# Binder design against a DUF6894 domain: worked questions on a nanobody interface

The target is the DUF6894 domain-containing protein from *Rhizobium* sp. BK313.

Target sequence: MTKVFFTTTDKDGVIVGDTGYDYPDLIAAIAQAKATLAEMASDNIPLQAGDVLSVSIENVRRDTVATMRLVFQIEFPTSAV

Starting nanobody, numbered sequentially along the chain: QVQLVESGGGLVQAGGSLRLSCAASRSVRIAQRMGWYRQAPGKQRELVADISISGITAYADSVKGRFTIARDNAKNTAYLQMNSLKPEDTAVYYCNAAFFRSKDLSLWGQGTQVTVSS

The predicted pose of the binder on its target:
Amino acid sequence: MTKVFFTTTDKDGVIVGDTGYDYPDLIAAIAQAKATLAEMASDNIPLQAGDVLSVSIENVRRDTVATMRLVFQIEFPTSAV
Amino acid sequence: QVQLVESGGGLVQAGGSLRLSCAASRSVRIAQRMGWYRQAPGKQRELVADISISGITAYADSVKGRFTIARDNAKNTAYLQMNSLKPEDTAVYYCNAAFFRSKDLSLWGQGTQVTVSS
């Protein structure tokens, strides 16, 4: 078991987890963070260009051990003459 | 950092009432669930009541009919109305807000003491 803290960032703000939770390993914690990121993406539609959604995983020392991001970009190609 | 700020605890006589409040300290996404847990000395923390973003409530059997949970989504705030208080309701009451489906991505308040005297 490993104890982790989560931090989330969306357009409405940053939530820094205040309680550690036990997971079998970091892979299991990443799976939870991925599911949360998908939920954030659904809740933030419509997205705007430059929007970034993220979930970070911290160990018991509050060191970040993984960060998952979704980045929304709109690219408009320039016209050629 | 966002924190949950609890208020409304205190000392009250048996049969009395208290209203607890819990609010996010700054603007963040609206919580999917907000709830109250309590812990008496020597006991494990137990769920008292919670309420979903859509208003669906759940209560511990020991408080049904006496406690009412409500929320104001626009203020990201939950309220626990505690009526007909009994000495066995004496505990530290903790607010919890789950911002996502997983409770492991939730915040806890620091706790507020409720003491019910005979």

The structures and binding effects described here are all computed predictions; none has been measured.

## CDR1 beside the target's acidic residues

What happens if the starting nanobody takes R29K/Q32Y? In CDR1, Arg29 forms salt bridges with target Asp10 and Asp43 and packs against target Ile15 and Asp43. Gln32 only grazes target Glu39.

Computed binding goes down, so the start remains the best design so far. Lys29 now rests on target Asp12, without either salt bridge, and Tyr32 finds no steady partner. Lysine keeps the positive charge, but probably cannot replace arginine's broader hold on the acidic residues.

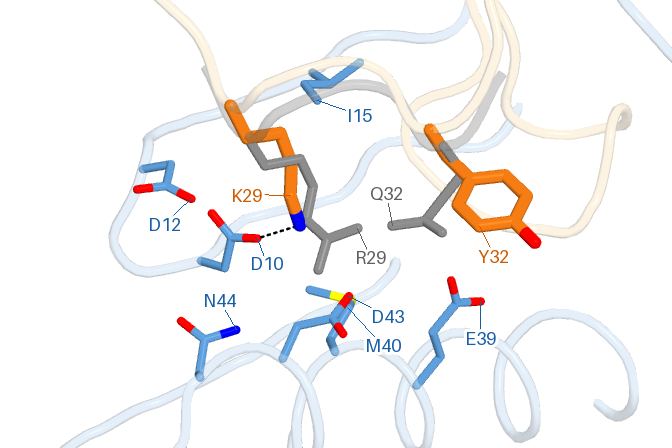
Close-up of R29K/Q32Y, with the old side chains gray, the new ones orange and target residues, including Asp10, Asp12 and Asp43, blue. Throughout, dashed lines are the polar contacts of just the one model drawn; the description keeps to bonds found in a majority of the models.

## CDR3 across the helix and strands

Can the neighbouring aromatics of CDR3 change, as F99Y/F100T? Phe99 packs on target Ile15, while Phe100 covers target Thr8, Thr36, Glu39 and Met40.

The double substitution is predicted to be deleterious and is not kept. Tyr99 still meets Ile15, but Thr100 reaches only Glu39. Threonine is probably too small to fill phenylalanine's place, though the pair was not separated.

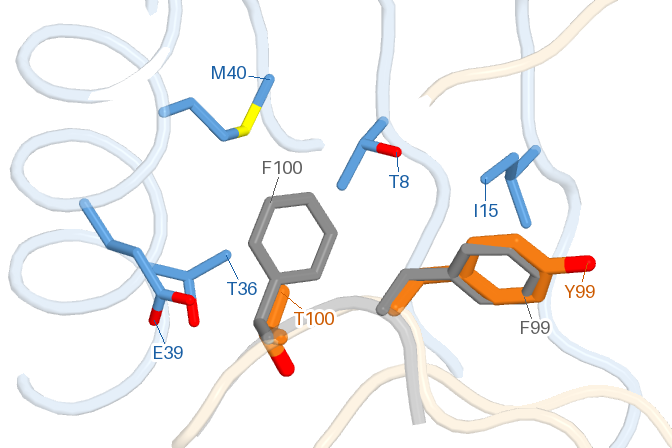
Close-up of F99Y/F100T with target Thr8, Ile15, Thr36, Glu39 and Met40.

How does the starting design respond to S102P/D104S, further along the loop? Ser102 lightly brushes target Tyr23 and Gln32. Asp104 packs on target Tyr21 and Tyr23 and hydrogen-bonds to Tyr23.

The modelled interaction gets much weaker, and the start stands. Ser104 leaves both tyrosines for Gln32, while Pro102 offers little contact of its own. Proline's restricted backbone may suit this loop poorly, but either substitution could be responsible.

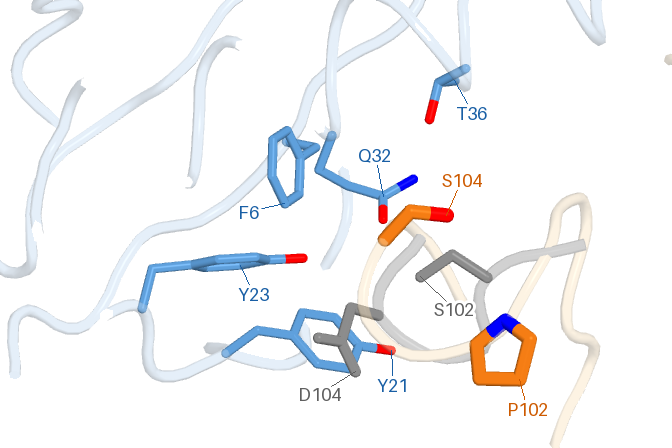
Close-up of S102P/D104S with target Phe6, Tyr21, Tyr23, Gln32 and Thr36.

Would an acid at position 100 work, in F100E/L105I? Phe100 spans target Thr8, Thr36, Glu39 and Met40; Leu105 packs on target Phe6, Gln32 and Thr36.

The variant comes out behind in the prediction. Glu100 keeps Glu39 and Met40 but brings its negative charge close to target Glu39 and Asp43, a likely source of repulsion. Ile105 shifts towards Thr8 and Ile15 while holding Phe6. The best design so far is still the start.

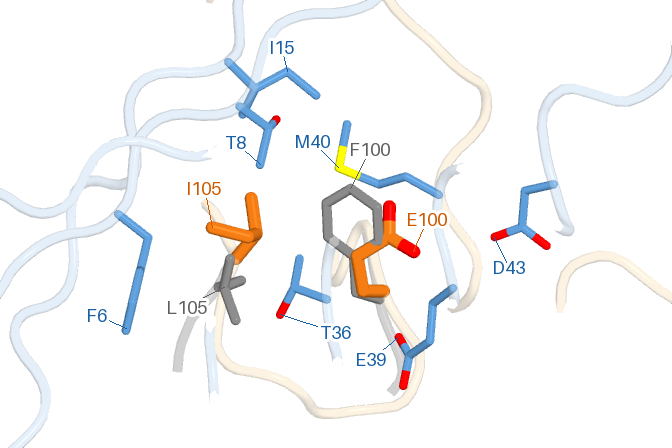
Close-up of F100E/L105I with target Thr8, Ile15, Glu39, Met40 and Asp43 among the residues drawn.

What if position 100 stays aromatic, in F100Y/S102V? The old Phe100 has the broad contacts just described, and Ser102 has only its light touch on Tyr23 and Gln32.

This round is predicted to be neutral, so nothing is carried forward. Tyr100 keeps all of phenylalanine's packing and adds a hydrogen bond to Thr8. Val102 packs on target Ala35 and Thr36, and its backbone bonds to Glu39. Similar size and aromaticity may explain why tyrosine is tolerated; the added contacts bring no predicted gain.

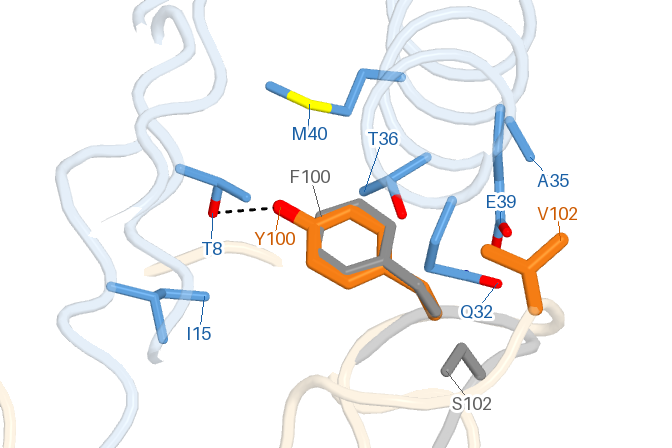
Close-up of F100Y/S102V with target Thr8, Ala35, Thr36, Glu39 and Met40 among the residues drawn.

Can polarity be exchanged between neighbours, as F99T/R101F? Phe99 packs on Ile15. Arg101 packs on Glu39 and hydrogen-bonds to it through its backbone.

Predicted affinity decreases sharply, and the start is retained. The model does not settle on a dependable placement for this variant, so its new contacts cannot be read. Losing an aromatic from Ile15 and a positive charge from beside Glu39 are both plausible causes.

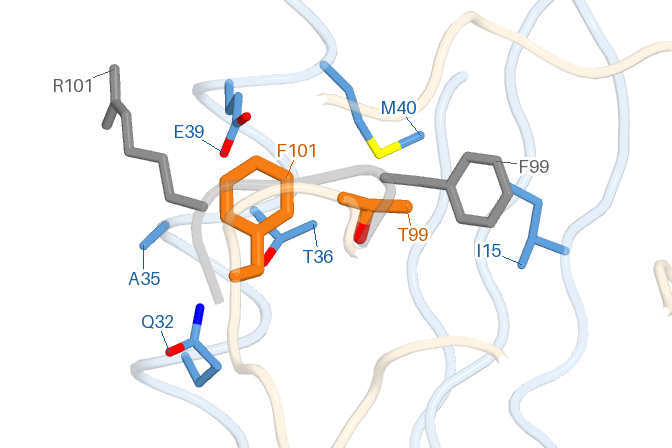
Close-up of F99T/R101F laid onto the earlier design's pose, with target Ile15, Glu39 and Met40 among the residues drawn.

## The later part of CDR3

What does K103R/S106D do? Lys103 merely skims target Tyr21, and Ser106 hydrogen-bonds to the same tyrosine.

Computed binding goes up, and both substitutions enter the best design so far. Asp106 bonds to target Thr19 and Tyr21, packs on Tyr21, and pairs backbone to backbone with Asp18. Arg103 bonds to Tyr21 through its backbone. The aspartate's extra polar contacts may help, though Arg103 was not tested apart from it.

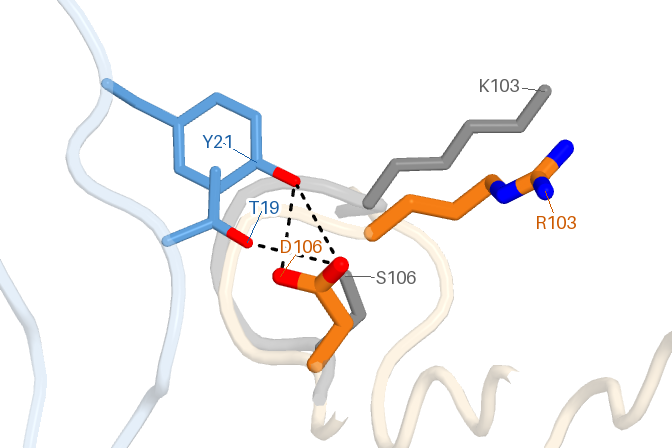
Close-up of K103R/S106D with target Thr19 and Tyr21.

With those changes in place, how does R29L/F100Y fare? Arg29 packs on Ile15 and Asp43 and forms a salt bridge with Asp43; Phe100 still covers Thr8, Thr36, Glu39 and Met40.

The modelled interaction gets much weaker, and the pair is dropped. Leu29 touches Asp43 without any charge to match it, and Tyr100 loses Thr8. Since F100Y was neutral in its earlier pairing, suspicion falls on the lost arginine, but the background differs and the two were not separated here.

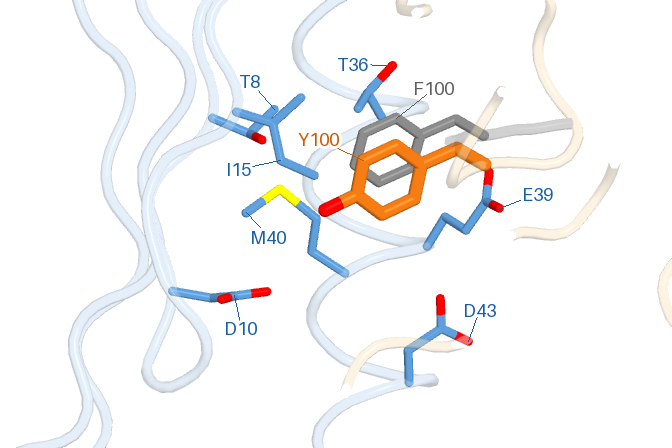
Close-up of F100Y with target Thr8, Thr36, Glu39, Met40 and Asp43 among the residues drawn.

Should the two CDR3 aspartates give way to D104I/D106Q? Asp104 packs on Phe6 and Tyr21 and hydrogen-bonds to Tyr23. Asp106 has its bonds to Asp18, Thr19 and Tyr21.

The answer is a fall in predicted affinity, leaving the best design so far unchanged. Ile104 packs on Phe6, Gln32 and Thr36 but cannot hydrogen-bond through its side chain. Gln106 keeps only loose contact with its old partners. Lost polar contacts are a reasonable explanation, with the blame undivided.

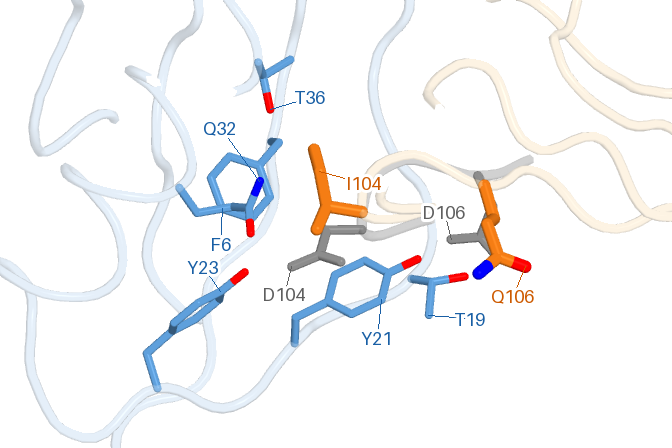
Close-up of D104I/D106Q with target Phe6, Thr19, Tyr21, Tyr23, Gln32 and Thr36.

And D104N/L105V? Asp104 has the contacts just described, and Leu105 packs on target Phe6, Thr7, Thr8, Ile15 and Gly17.

The new pair comes out ahead in the prediction and joins the best design so far. Asn104 packs on Phe6 and Gln32 and hydrogen-bonds to Thr36; the smaller Val105 concentrates on Ile15. A neutral side chain of aspartate's size may suit this mixed surface better, although Val105 arrived with it.

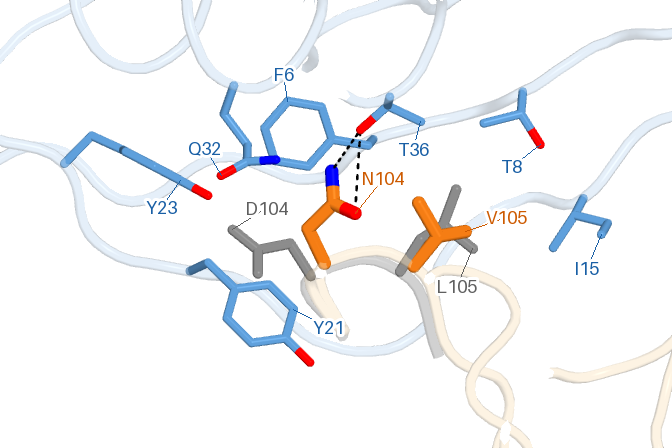
Close-up of D104N/L105V with target Phe6, Ile15, Tyr23, Gln32 and Thr36 among the residues drawn.

## CDR2, CDR1 and the middle of CDR3

Does A58N/S102T add anything? Ala58, in CDR2, has no steady target contact. Ser102 hydrogen-bonds to Gln32.

Computed binding is essentially unchanged, and the best design so far stays as it was. Asn58 also finds no partner. Thr102 packs on Ala35, bonds to Thr36, and reaches Gln32 through its backbone. Salt bridges from Arg29 to Asp10 and from Arg101 to Asp43 disappear, which may offset those gains.

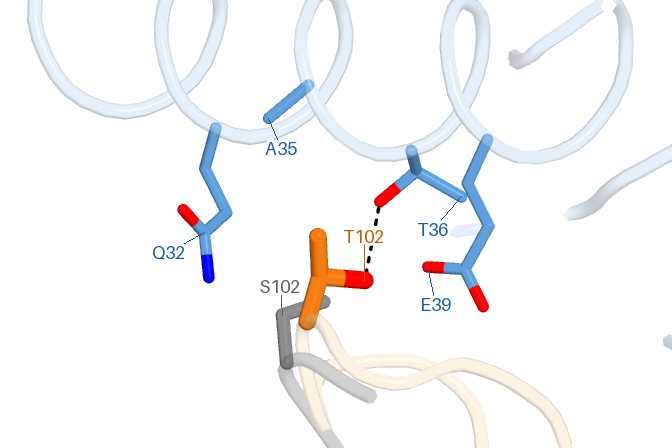
Close-up of S102T with target Gln32, Ala35, Thr36 and Glu39.

What if S102T is paired with L107K instead? Ser102 bonds to Gln32, and Leu107, near the end of CDR3, packs on Ile15.

This pair is predicted to be strongly deleterious and goes no further. No reliable arrangement emerges, so the contacts cannot explain the drop. A charged lysine in place of a greasy leucine beside Ile15 is the likelier problem, given that S102T was neutral in the previous round.

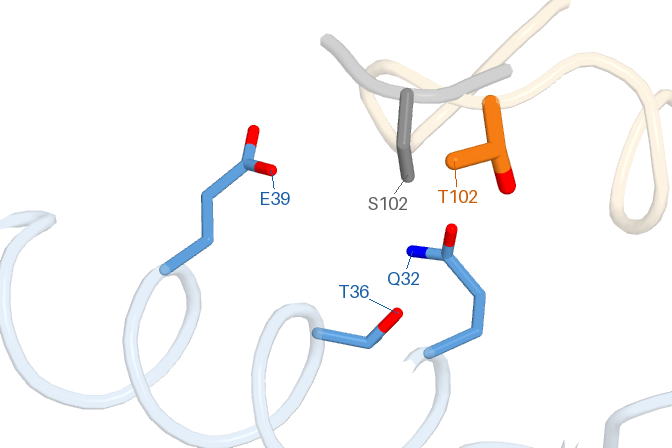
Close-up of S102T laid onto the earlier design's pose, with target Gln32, Thr36 and Glu39.

Is a lysine easier to place in CDR1, in V28K/S102T? Val28 packs on Ile15; Ser102 again bonds to Gln32.

Predicted affinity barely moves, so neither substitution is adopted. Lys28 leaves Ile15 for Asp12, packing there and pairing backbone to backbone. Thr102 packs on Ala35 and bonds to Thr36, with its backbone meeting Glu39. A positive charge near Asp12 may compensate for the lost greasy contact.

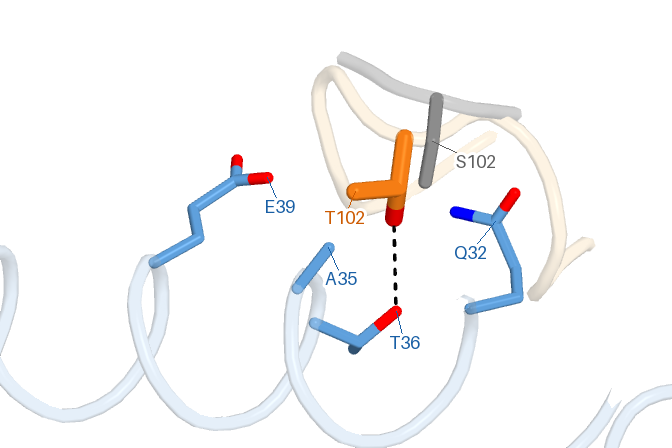
Close-up of S102T with target Gln32, Ala35, Thr36 and Glu39.

## The centre and far end of CDR3

Could longer side chains reach further, in N104E/D106E? Asn104 packs on Phe6 and Gln32 and bonds to Thr36; Asp106 bonds to Asp18, Thr19 and Tyr21.

The modelled interaction gets weaker, and the shorter pair is kept. Glu104 trades the Thr36 bond for one to Tyr23 and also packs on Tyr21. Glu106 preserves its predecessor's bonds. The listed contacts therefore do not clearly explain the loss; the added length may simply fit less well.

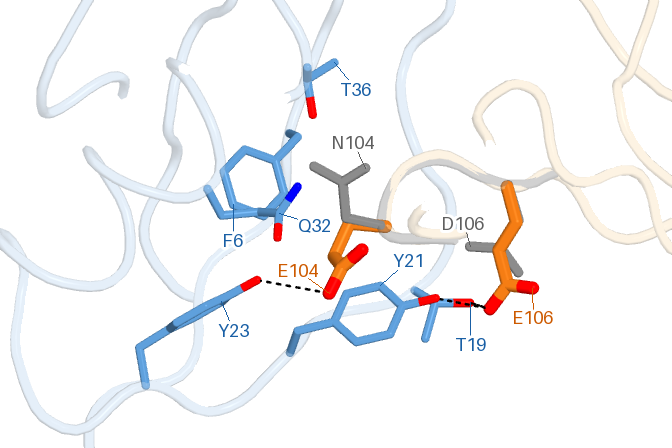
Close-up of N104E/D106E with target Phe6, Thr19, Tyr21, Tyr23, Gln32 and Thr36.

What about N104L/L107Y? Asn104 has its Phe6, Gln32 and Thr36 contacts, and Leu107 its packing on Ile15.

Computed binding falls a long way, and the best design so far survives. Leu104 still packs on all three residues but loses the hydrogen bond to Thr36. Tyr107 keeps Ile15, adds Asp18 and bonds to the backbone of Val16, yet Asp106 loses its backbone pairing with Asp18. A nonpolar residue at 104 and a bulkier one at 107 may each disturb the fit.

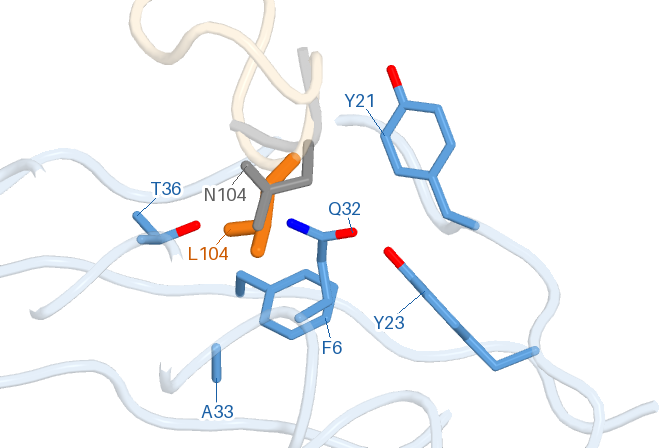
Close-up of N104L with target Phe6, Tyr21, Tyr23, Gln32 and Thr36 among the residues drawn.

Does the amide work with one more carbon, in F99Y/N104Q? Phe99 packs on Ile15, and Asn104 bonds to Thr36 while packing on Phe6 and Gln32.

The variant comes out behind in the prediction and is set aside. Tyr99 retains Ile15. Gln104 keeps Phe6 and Gln32, adds Tyr21, and bonds to Tyr23 instead of Thr36. Its extra length may be unfavourable, but Tyr99 could contribute too.

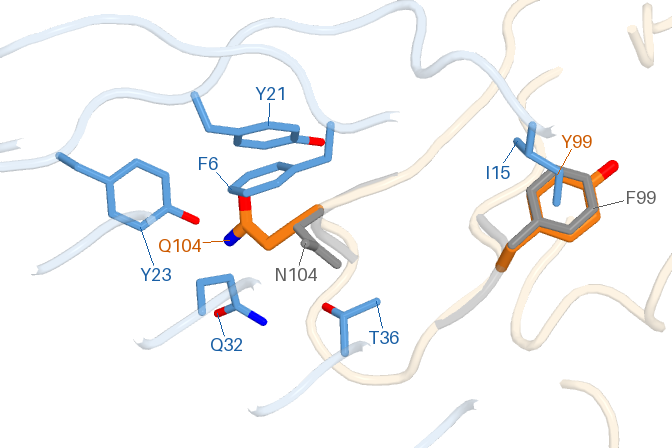
Close-up of F99Y/N104Q with target Phe6, Ile15, Tyr21, Tyr23, Gln32 and Thr36.

How does R33Y/S102T compare? Arg33, in CDR1, has no steady target contact, and Ser102 bonds to Gln32.

The pair is predicted to be beneficial and becomes part of the best design so far. Thr102 packs on Ala35 and bonds to Thr36; Tyr33 still touches nothing steadily. Threonine's extra methyl may help it pack, but S102T was neutral in two earlier pairings. Any contribution from Tyr33 would have to be indirect, and the contacts do not explain it.

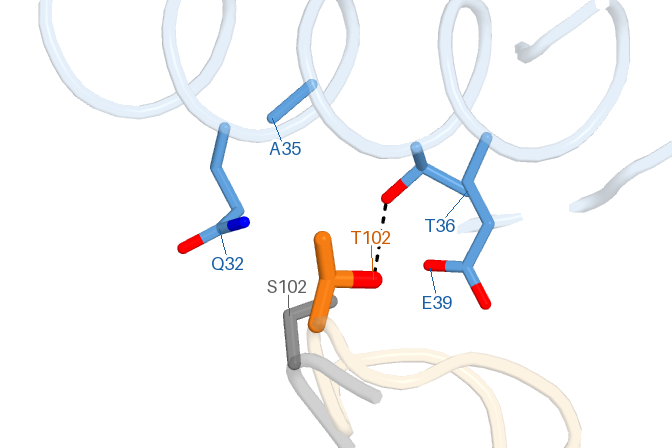
Close-up of S102T with target Gln32, Ala35, Thr36 and Glu39.

## The assembled interface

The overall best design carries R33Y/S102T/K103R/D104N/L105V/S106D, and its computed binding is far stronger than the start's.

Final nanobody sequence: QVQLVESGGGLVQAGGSLRLSCAASRSVRIAQYMGWYRQAPGKQRELVADISISGITAYADSVKGRFTIARDNAKNTAYLQMNSLKPEDTAVYYCNAAFFRTRNVDLWGQGTQVTVSS

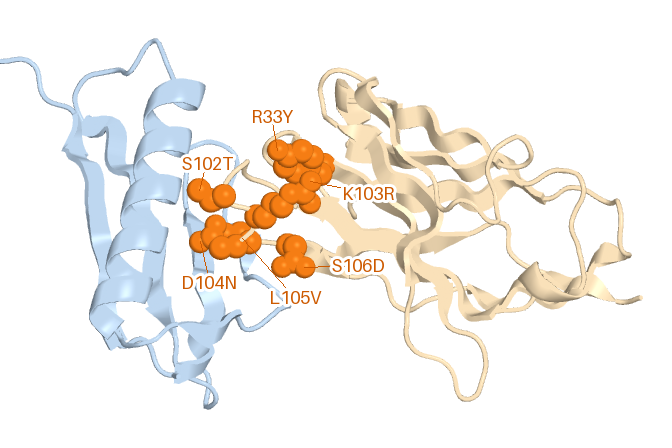
The whole final complex, with the target pale blue, the binder pale orange, and side chains that differ from the start shown as orange spheres.

## What this target wants from a binder

The predictions favor a CDR3 that lies across both the target's helix and its strands. At binder position 100, a large aromatic suits Thr8, Thr36, Glu39 and Met40: phenylalanine is the safest choice, tyrosine is tolerated in one pairing, and threonine or glutamate is best avoided. Phe99 and Leu107 supply greasy contact to Ile15. Every pair that altered either one fared worse, though neither was tested alone.

At position 29, arginine suits acidic Asp10 and Asp43; the pairs with lysine or leucine lost ground. Position 104 favors asparagine, which combines packing on Phe6 and Gln32 with a bond to Thr36. Longer, nonpolar or smaller replacements all came in losing pairs. Aspartate at 106 suits Thr19 and Tyr21, while the pairs with glutamine or glutamate did worse.

Position 102 accepts threonine, but its separate benefit is unproven, as is that of Tyr33, Arg103 or Val105. Proline at 102 is a risk. Above all, avoid negative charge facing Glu39 and Asp43, and do not assume that more contacts mean stronger predicted binding.